Biochemist: The target is a DUF995 domain-containing protein from unclassified Hydrogenophilales, and the binder is a nanobody.
Target sequence: MKRLIMFCLLAISGSAWAASPLTTDQVKALIAGNSAAGFADALGKNYTAYYSPDGRLIQLLEGKPRRVGTWKITEDAQFCTKFPSESERCTKVVPAENGEYQRVKDDGMVTNTWKKFTKGNAYKY
Starting nanobody sequence: QVQLVESGGGLVQAGGSLRLSCVVSGSVSGIYQMGWYRQAPGKQRELVAAISNKGSTLYVDSVKGRFTISKDNAKKTVYLQMNSLKPEDTADYFCNLRYLLGRIRSVWGQGTQVTVSS

Structure prediction before any mutation:
Amino acid sequence: MKRLIMFCLLAISGSAWAASPLTTDQVKALIAGNSAAGFADALGKNYTAYYSPDGRLIQLLEGKPRRVGTWKITEDAQFCTKFPSESERCTKVVPAENGEYQRVKDDGMVTNTWKKFTKGNAYKY
Amino acid sequence: QVQLVESGGGLVQAGGSLRLSCVVSGSVSGIYQMGWYRQAPGKQRELVAAISNKGSTLYVDSVKGRFTISKDNAKKTVYLQMNSLKPEDTADYFCNLRYLLGRIRSVWGQGTQVTVSS
């Protein structure tokens, strides 16, 4: 008797409170094989990037030559990037206003904002 | 509802100092990060310094060693100490609050002008 009542009430969805971060699959669906326009908060610069499905990353920062690095997504949904001569940087991806996403370090610092996504390799250099 | 009130801007000679304050008024929970941004005429708004809810700080390279961000949680206030000011620091300075409510949301102050004369 008691189990039938609990069975009906446990169907309450918590998804209305399911904030960010995005899951591994959600991040992959967002960026793998796609280009992004973004803002690197620490540099104060806009950029574009292409995230190839094989884990390569091409980034063009405003006023800088393009650079090539790698990207991956960990099992705990960290989006990680690595450029030559730099430490690997890992962040969670959190939805923001206006269809944007913010990339947030474990210490709570927002270091990057993805503003717009374009399917495929839209990078011109 | 939630408002940010900046103060401490003004006119200062190069090499001088200013201290900006940003007070959070109203009720907000889930504060994630507070920071200072600036915008010079004809330029995009750029981050100057940020402080996370865990106390971590981030500075853009152009201000490292000259500017210090700090907060007073009891007063709901974030500060920017600006030393060794340069004419290129001339801009409108904006306080920003980021908080989590389903998604990351932003609140901006009205801005305070900093003018550095040579």
Structures and outcomes here are all computed by a structural model; they are plausible, but no experiment has checked them.

Biochemist: The first candidate carries Y32K + N53S. In CDR1, Tyr32 rests against the target's Val104 and Val110; in CDR2, Asn53 only grazes its Asp107. Should Y32K + N53S go into the affinity-maturation round?

Structural biologist: Optional; predicted binding is about the same, so the best design so far stays as it is. Lys32 leaves the two valines and lies against Gly108 instead. Ser53 still only grazes Asp107, while the neighbouring Ser52 now touches it too. Perhaps one modest set of contacts has simply replaced another.

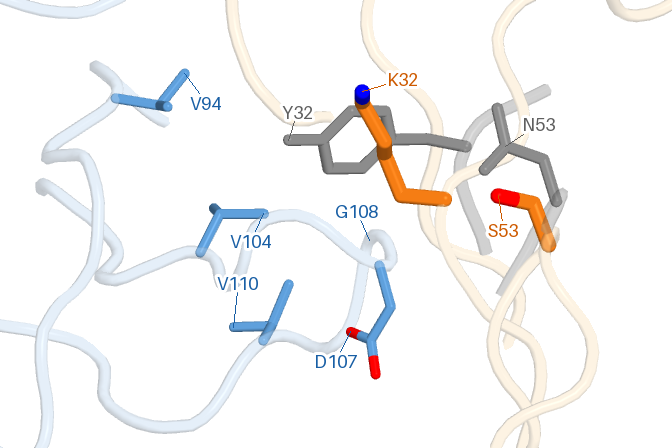
Close-up of Y32K + N53S near target residues Val104, Asp107, Gly108 and Val110, with the old side chains gray, the new ones orange and the target's residues blue. Dashes in these pictures mark polar contacts in a single prediction; some don't hold up in repeat predictions, and the text doesn't count them.

Biochemist: Next is Q33R + A50K. The side chain of Gln33, in CDR1, hydrogen-bonds to the backbone of the target's Val110 and lies against that residue. Ala50, in CDR2, sits on Met109. Could Q33R + A50K strengthen the binder's hold on the target?

Structural biologist: No, it is predicted to weaken binding severely, and the best design so far is kept. The model finds no trustworthy placement for this candidate, so there are no new contacts to read. A likely problem is lysine at position 50, which puts a long, charged chain where a small nonpolar one met Met109. The two mutations came together, so the blame can't be divided.

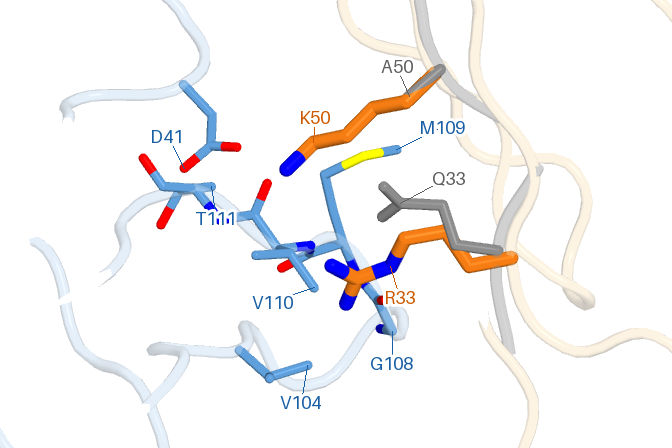
Close-up of Q33R + A50K, laid onto the earlier design's pose, near target residues Gly108, Met109 and Val110.

Biochemist: Now two CDR2 serines, S52R + S56G. Ser52's side chain hydrogen-bonds to the backbone of the target's Asp107 and touches Gly108 and Met109. Ser56 hydrogen-bonds to Asp107 and lies against it. With S52R + S56G, does the binder become less sticky toward the target?

Structural biologist: Yes, far less sticky, by prediction, so the best design so far is unchanged. Again the modelled complex is too uncertain to give contacts. One reason may be that glycine has no side chain with which to replace Ser56's hydrogen bond, though the bulky Arg52 could matter as much.

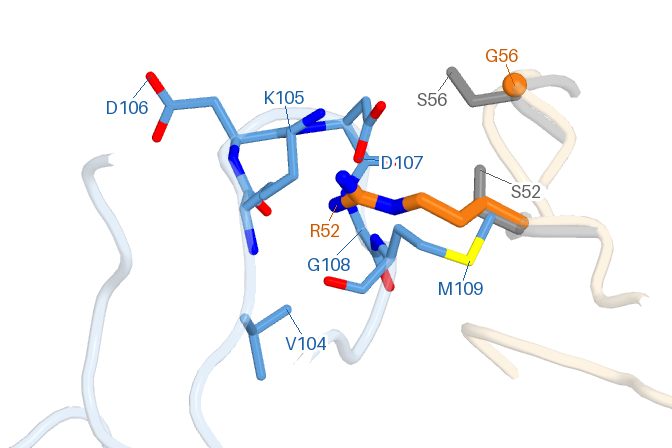
Close-up of S52R + S56G, laid onto the earlier design's pose, near target residues Asp107, Gly108 and Met109.

Biochemist: A gentler pair is S52T + L58I. Ser52 has the Asp107, Gly108 and Met109 contacts just described, and Leu58, also in CDR2, sits against the target's Ala42 and Met109. Should this pair go into the affinity-maturation round?

Structural biologist: No; it is predicted to undermine binding badly, and the best design so far stands. The model can't settle how this candidate docks. Threonine keeps serine's hydroxyl and isoleucine is as nonpolar as leucine, so the known contacts don't explain so large a loss.

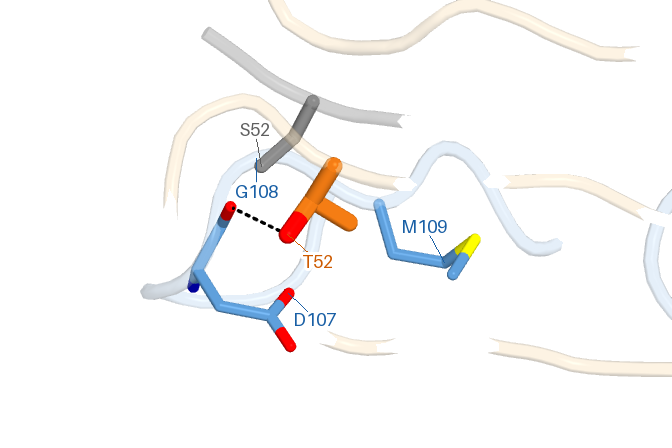
Close-up of S52T near target residues Asp107, Gly108 and Met109.

Biochemist: What about L58F + R98A? Leu58 covers Ala42 and Met109. In CDR3, Arg98 forms a salt bridge with the target's Asp41, hydrogen-bonds to its Gln102 and lies against Val110. Could L58F + R98A improve affinity?

Structural biologist: No, a large loss is expected, and the best design so far is retained. No dependable pose emerges. Alanine removes the positive charge near Asp41, which may contribute, but the larger Phe58 arrived at the same time.

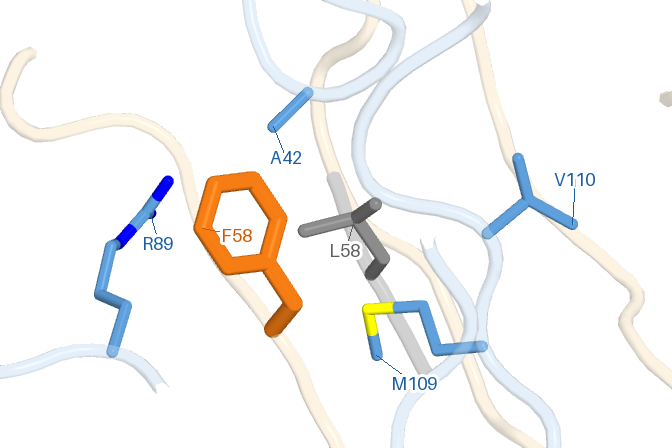
Close-up of L58F near target residues Ala42, Met109 and Val110.

Biochemist: The next candidate is S52T + L58Y, at the same two CDR2 positions as before: Ser52 by Asp107, Gly108 and Met109, and Leu58 by Ala42 and Met109. Does the binder become less sticky with it?

Structural biologist: Yes, much less sticky according to the model, so the best design so far doesn't change. The binding pose is once more unresolved. Tyrosine brings bulk and a polar hydroxyl to a nonpolar spot, a plausible cost. Thr52 has now appeared twice, each time beside a changed position 58, so its own effect remains unknown.

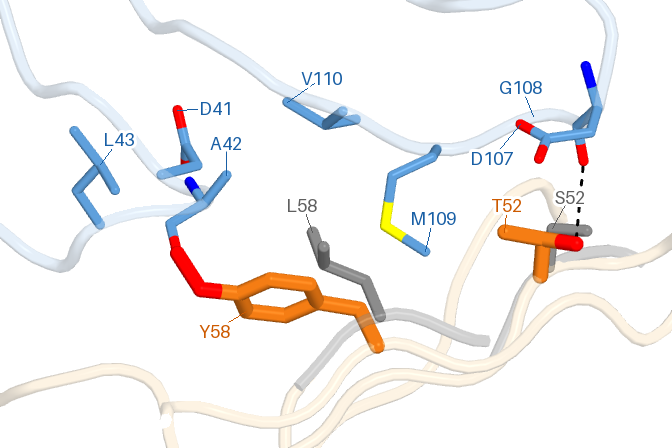
Close-up of S52T + L58Y near target residues Ala42, Asp107, Gly108 and Met109.

Biochemist: Moving to CDR3, consider G102W + I104V. The binder's Gly102 makes only slight contact with the target's Ala19. Ile104 sits against Val94 and Gln102 of the target, and its backbone hydrogen-bonds with the backbone of Pro95. Should G102W + I104V go forward?

Structural biologist: No; predicted binding is far worse, and the best design so far is kept. The model offers no reliable arrangement to inspect. Tryptophan is vastly larger than glycine, so crowding is a reasonable suspicion, but I104V hasn't been tested alone.

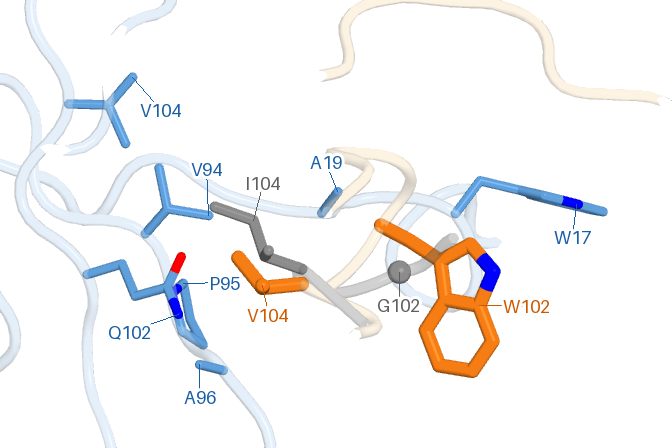
Close-up of G102W + I104V, laid onto the earlier design's pose, near target residues Ala19, Val94, Pro95 and Gln102.

Biochemist: Then S56R + G102D. Ser56 hydrogen-bonds to the target's Asp107 and touches it, while Gly102 just reaches Ala19. Could this pair boost binding?

Structural biologist: No, it likely reduces binding, a plain loss in the predictions, so the best design so far remains. The new contacts can't be read with confidence. Arginine's charge ought to suit Asp107, so charge at position 56 doesn't explain the result. Asp102 places a charge near nonpolar Ala19, which may be part of it.

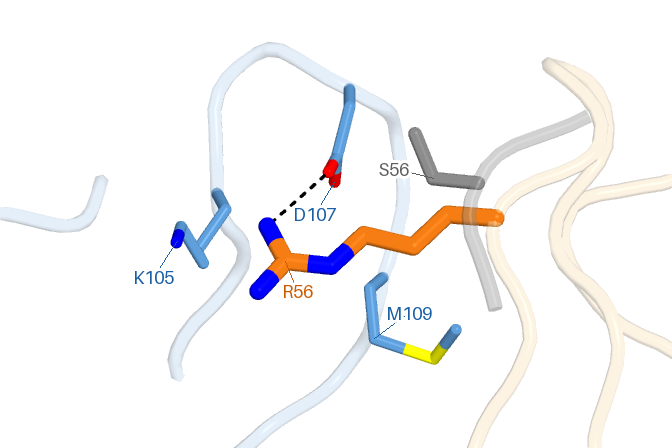
Close-up of S56R near target residues Lys105, Asp107 and Met109.

Biochemist: What of R98L + R103F? Arg98 has its salt bridge with Asp41, its hydrogen bond to Gln102 and its contact with Val110. Arg103, also in CDR3, lies along the target's Pro95 and Ala96. Is the binder less sticky with R98L + R103F?

Structural biologist: Yes, less sticky, by a plain margin in the model, and the best design so far holds. Leu98 keeps Val110 but loses both polar contacts. Phe103 keeps Pro95 and Ala96 and adds Glu97. Losing the positive charge at position 98 may outweigh that gain, though the pair doesn't isolate it.

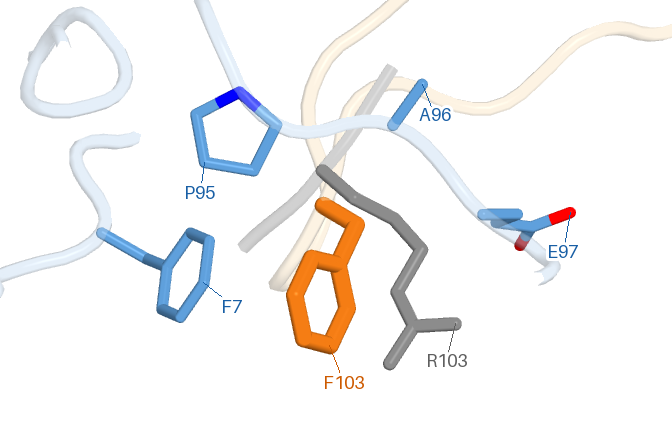
Close-up of R103F, with the old binder laid onto the new pose, near target residues Pro95, Ala96 and Glu97.

Biochemist: The next candidate is S52T + R98K. Ser52 still hydrogen-bonds to the backbone of Asp107 and touches Gly108 and Met109; Arg98 still engages Asp41, Gln102 and Val110. Should S52T + R98K go into the affinity-maturation round?

Structural biologist: Yes; it is predicted to improve binding plainly, and both mutations are carried forward. Thr52 keeps the hydrogen bond, Gly108 and Met109, and now touches Asp107 as well. Lys98 keeps only Val110. Elsewhere, Leu47 loses Asp41 and Lys54 loses its hydrogen bond to the backbone of Asp106. Threonine's extra methyl group may help, but the contacts lost elsewhere make the gain hard to explain fully.

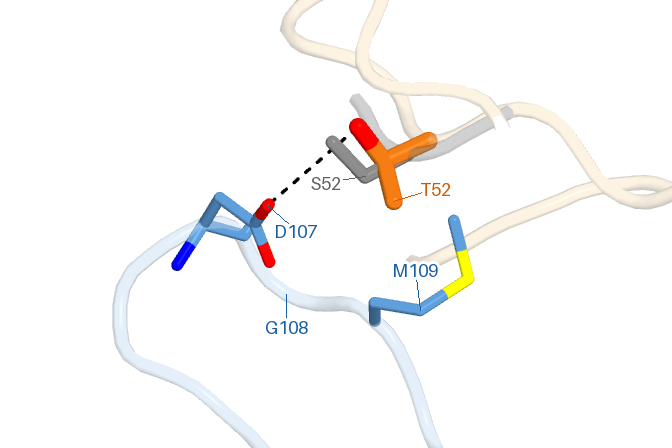
Close-up of S52T near target residues Asp107, Gly108 and Met109.

Biochemist: On that new background, take A50D + I104L. Ala50 sits on Met109; Ile104 covers Val94 and Gln102 and shares backbone hydrogen bonding with Pro95. Could A50D + I104L strengthen the interaction?

Structural biologist: No, binding is expected to be far weaker, so the best design so far is unchanged. The model is unsure where this candidate sits. Aspartate is charged and Met109 is nonpolar, a poor match that may explain some of the loss.

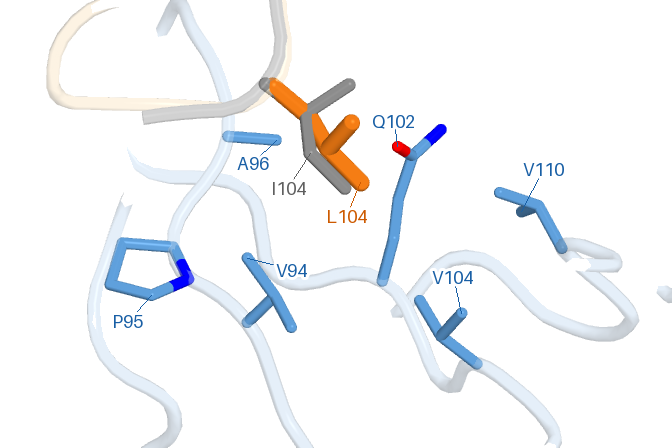
Close-up of I104L near target residues Val94, Pro95, Ala96 and Gln102.

Biochemist: Next comes L100W + R103S, both in CDR3. Leu100 touches the target's Ala19. Arg103 lies on Pro95 and Ala96, and in the current design its side chain also hydrogen-bonds to Ala96's backbone. Does this pair make the binder less sticky?

Structural biologist: Yes, much less sticky in the computed ranking, and the best design so far stays. No clear interface can be drawn from the model. Serine is small and polar, so it would probably cover Pro95 and Ala96 poorly; the contribution of the much larger Trp100 can't be separated.

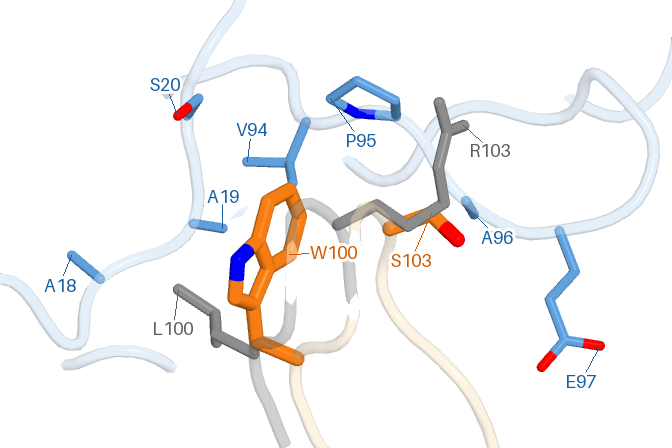
Close-up of L100W + R103S near target residues Ala19, Pro95, Ala96 and Glu97.

Biochemist: How about L101Y + R103Y? Leu101 has no lasting contact with the target, and Arg103 has the Pro95 and Ala96 contacts plus the hydrogen bond. Should these go into the next round?

Structural biologist: No; binding is predicted to be far worse, so neither mutation is kept. Yet Tyr103 touches Pro95, Ala96 and Glu97, Leu47 regains Asp41, and Ile104 gains backbone hydrogen bonding with Glu97. Tyr101 still lacks a steady partner. The hydrogen bond to Ala96 is gone, but the contacts as a whole don't explain so large a drop.

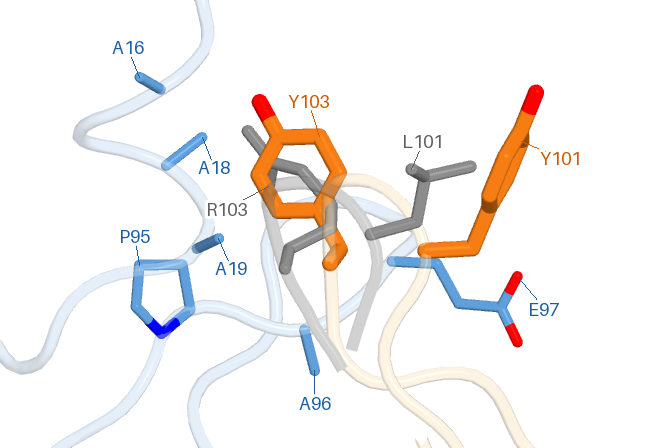
Close-up of L101Y + R103Y near target residues Ala19, Pro95, Ala96 and Glu97.

Biochemist: And R103N + I104L? Arg103 engages Pro95 and Ala96 as before, and Ile104 covers Val94 and Gln102 while its backbone pairs with Pro95. Could this candidate bind better?

Structural biologist: No, the model expects a plain reduction, and the best design so far is retained. Asn103 still touches Pro95 and Ala96 but lacks the hydrogen bond. Leu104 keeps Gln102 and the backbone link to Pro95 but loses Val94. Leu47 touches Asp41 again. The lost nonpolar contact with Val94 may matter, though either mutation could be responsible.

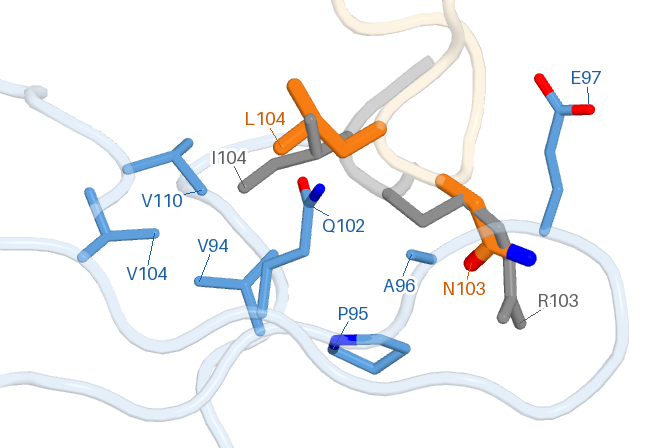
Close-up of R103N + I104L near target residues Val94, Pro95, Ala96 and Gln102.

Biochemist: Consider Q33N + R103I. Gln33 hydrogen-bonds to the backbone of Val110 and rests on that residue; Arg103 has its contacts with Pro95 and Ala96. With Q33N + R103I, does the binder become less sticky?

Structural biologist: No, it becomes plainly stickier by prediction, and both mutations join the best design so far. Asn33 makes only faint contact with Gly108, Met109 and Val110. Ile103 covers Pro95, Ala96 and Glu97, while Ile104 gains Ala96 and backbone hydrogen bonding with Glu97. A compact nonpolar side chain probably suits Pro95 and Ala96, but Q33N came along with it.

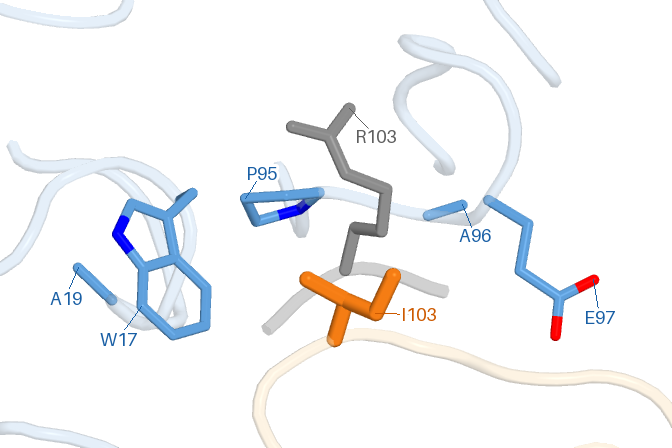
Close-up of R103I near target residues Pro95, Ala96 and Glu97.

Biochemist: From there, Y32L + L101R. Tyr32 now touches only Val104, and Leu101 has no steady target contact. Should Y32L + L101R go into the affinity-maturation round?

Structural biologist: Yes; a plain gain in binding is predicted, and the pair is carried forward. Leu32 sits against Gly108, and Asn33's side chain now hydrogen-bonds to Gly108's backbone. Arg101 still finds no lasting partner, and Lys98 lets go of Val110. Leucine reaches Gly108 without the charge that Lys32 brought, which may help, but L101R's share is unknown.

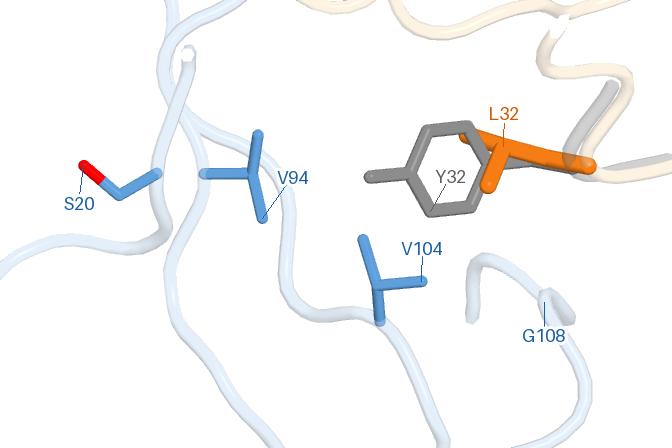
Close-up of Y32L near target residues Val94, Val104 and Gly108.

Biochemist: Now N33Y + L58I. Asn33 has that hydrogen bond to the backbone of Gly108, and Leu58 still covers Ala42 and Met109. Could N33Y + L58I boost binding further?

Structural biologist: No, it is predicted to reduce binding greatly, so the best design so far stays put. Tyr33 touches Met109 and Val110 but gives up the hydrogen bond. Ile58 keeps both of leucine's partners, and Thr52 loses Gly108. Tyrosine's bulk may disturb this tight stretch, though the pair leaves that unproven.

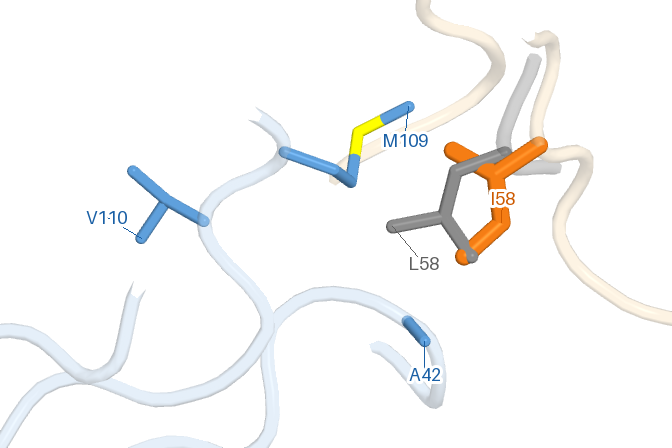
Close-up of L58I near target residues Ala42, Met109 and Val110.

Biochemist: Which design is the overall best, then?

Structural biologist: The one with Y32L + Q33N + S52T + R98K + L101R + R103I, predicted to bind far better than the start, through an interface modelled with confidence.
Final nanobody sequence: QVQLVESGGGLVQAGGSLRLSCVVSGSVSGILNMGWYRQAPGKQRELVAAITNKGSTLYVDSVKGRFTISKDNAKKTVYLQMNSLKPEDTADYFCNLKYLRGIIRSVWGQGTQVTVSS

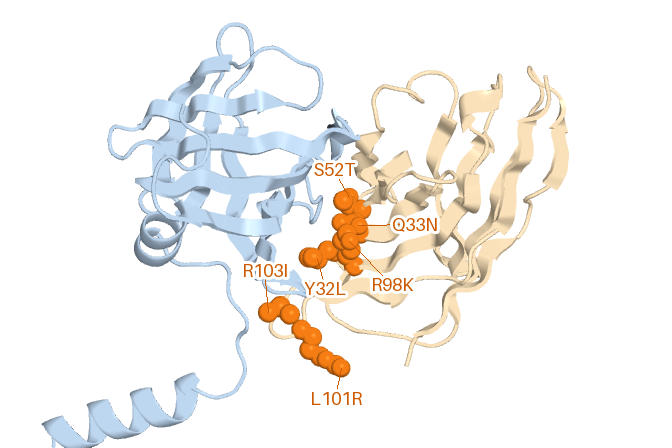
The whole final complex, with the target pale blue, the binder pale orange and the side chains that differ from the start shown as orange spheres.

Biochemist: So what does this target want from a binder?

Structural biologist: The predictions favor three areas of contact. First, CDR2 should meet the target's Asp107, Gly108 and Met109 with small side chains. Threonine at position 52 and serine at 56 can hydrogen-bond there, and alanine at 50 fits by Met109. Candidates with lysine or aspartate at 50, arginine at 52, or glycine or arginine at 56 all fare worse, though always with a partner mutation.

Second, keep leucine at position 58, over Ala42 and Met109. Isoleucine, phenylalanine and tyrosine each appear only in candidates with large predicted losses. Thr52 shared two of those losses but also belongs to an improved design, which makes the change at 58 the likelier culprit.

Third, CDR3 should lay nonpolar side chains along Val94, Pro95 and Ala96. Isoleucine at 103 is in the best design, while phenylalanine, tyrosine, serine and asparagine there accompany losses. Isoleucine at 104 also looks worth keeping, since valine and leucine fare worse in their pairs. Its backbone hydrogen bonds with Pro95 and Glu97, and Ser106's backbone bond to Glu97, help line up this strand-like edge.

Biochemist: And the remaining positions?

Structural biologist: In CDR1, leucine at 32 and asparagine at 33 suit Gly108 in the best design, whereas arginine or tyrosine at 33 goes with large losses. At 98, lysine is tolerated even without the salt bridge to Asp41, while the uncharged alanine and leucine appear only in weaker candidates. Glycine at 102 is best left alone, as both tryptophan and aspartate come with losses. In short, the predictions favor small hydrogen-bonding groups by Asp107 and Gly108 and compact nonpolar ones by Met109 and Pro95, and they warn against bulk or misplaced charge. Because every candidate changed two positions at once, each of these lessons is a lead to test singly.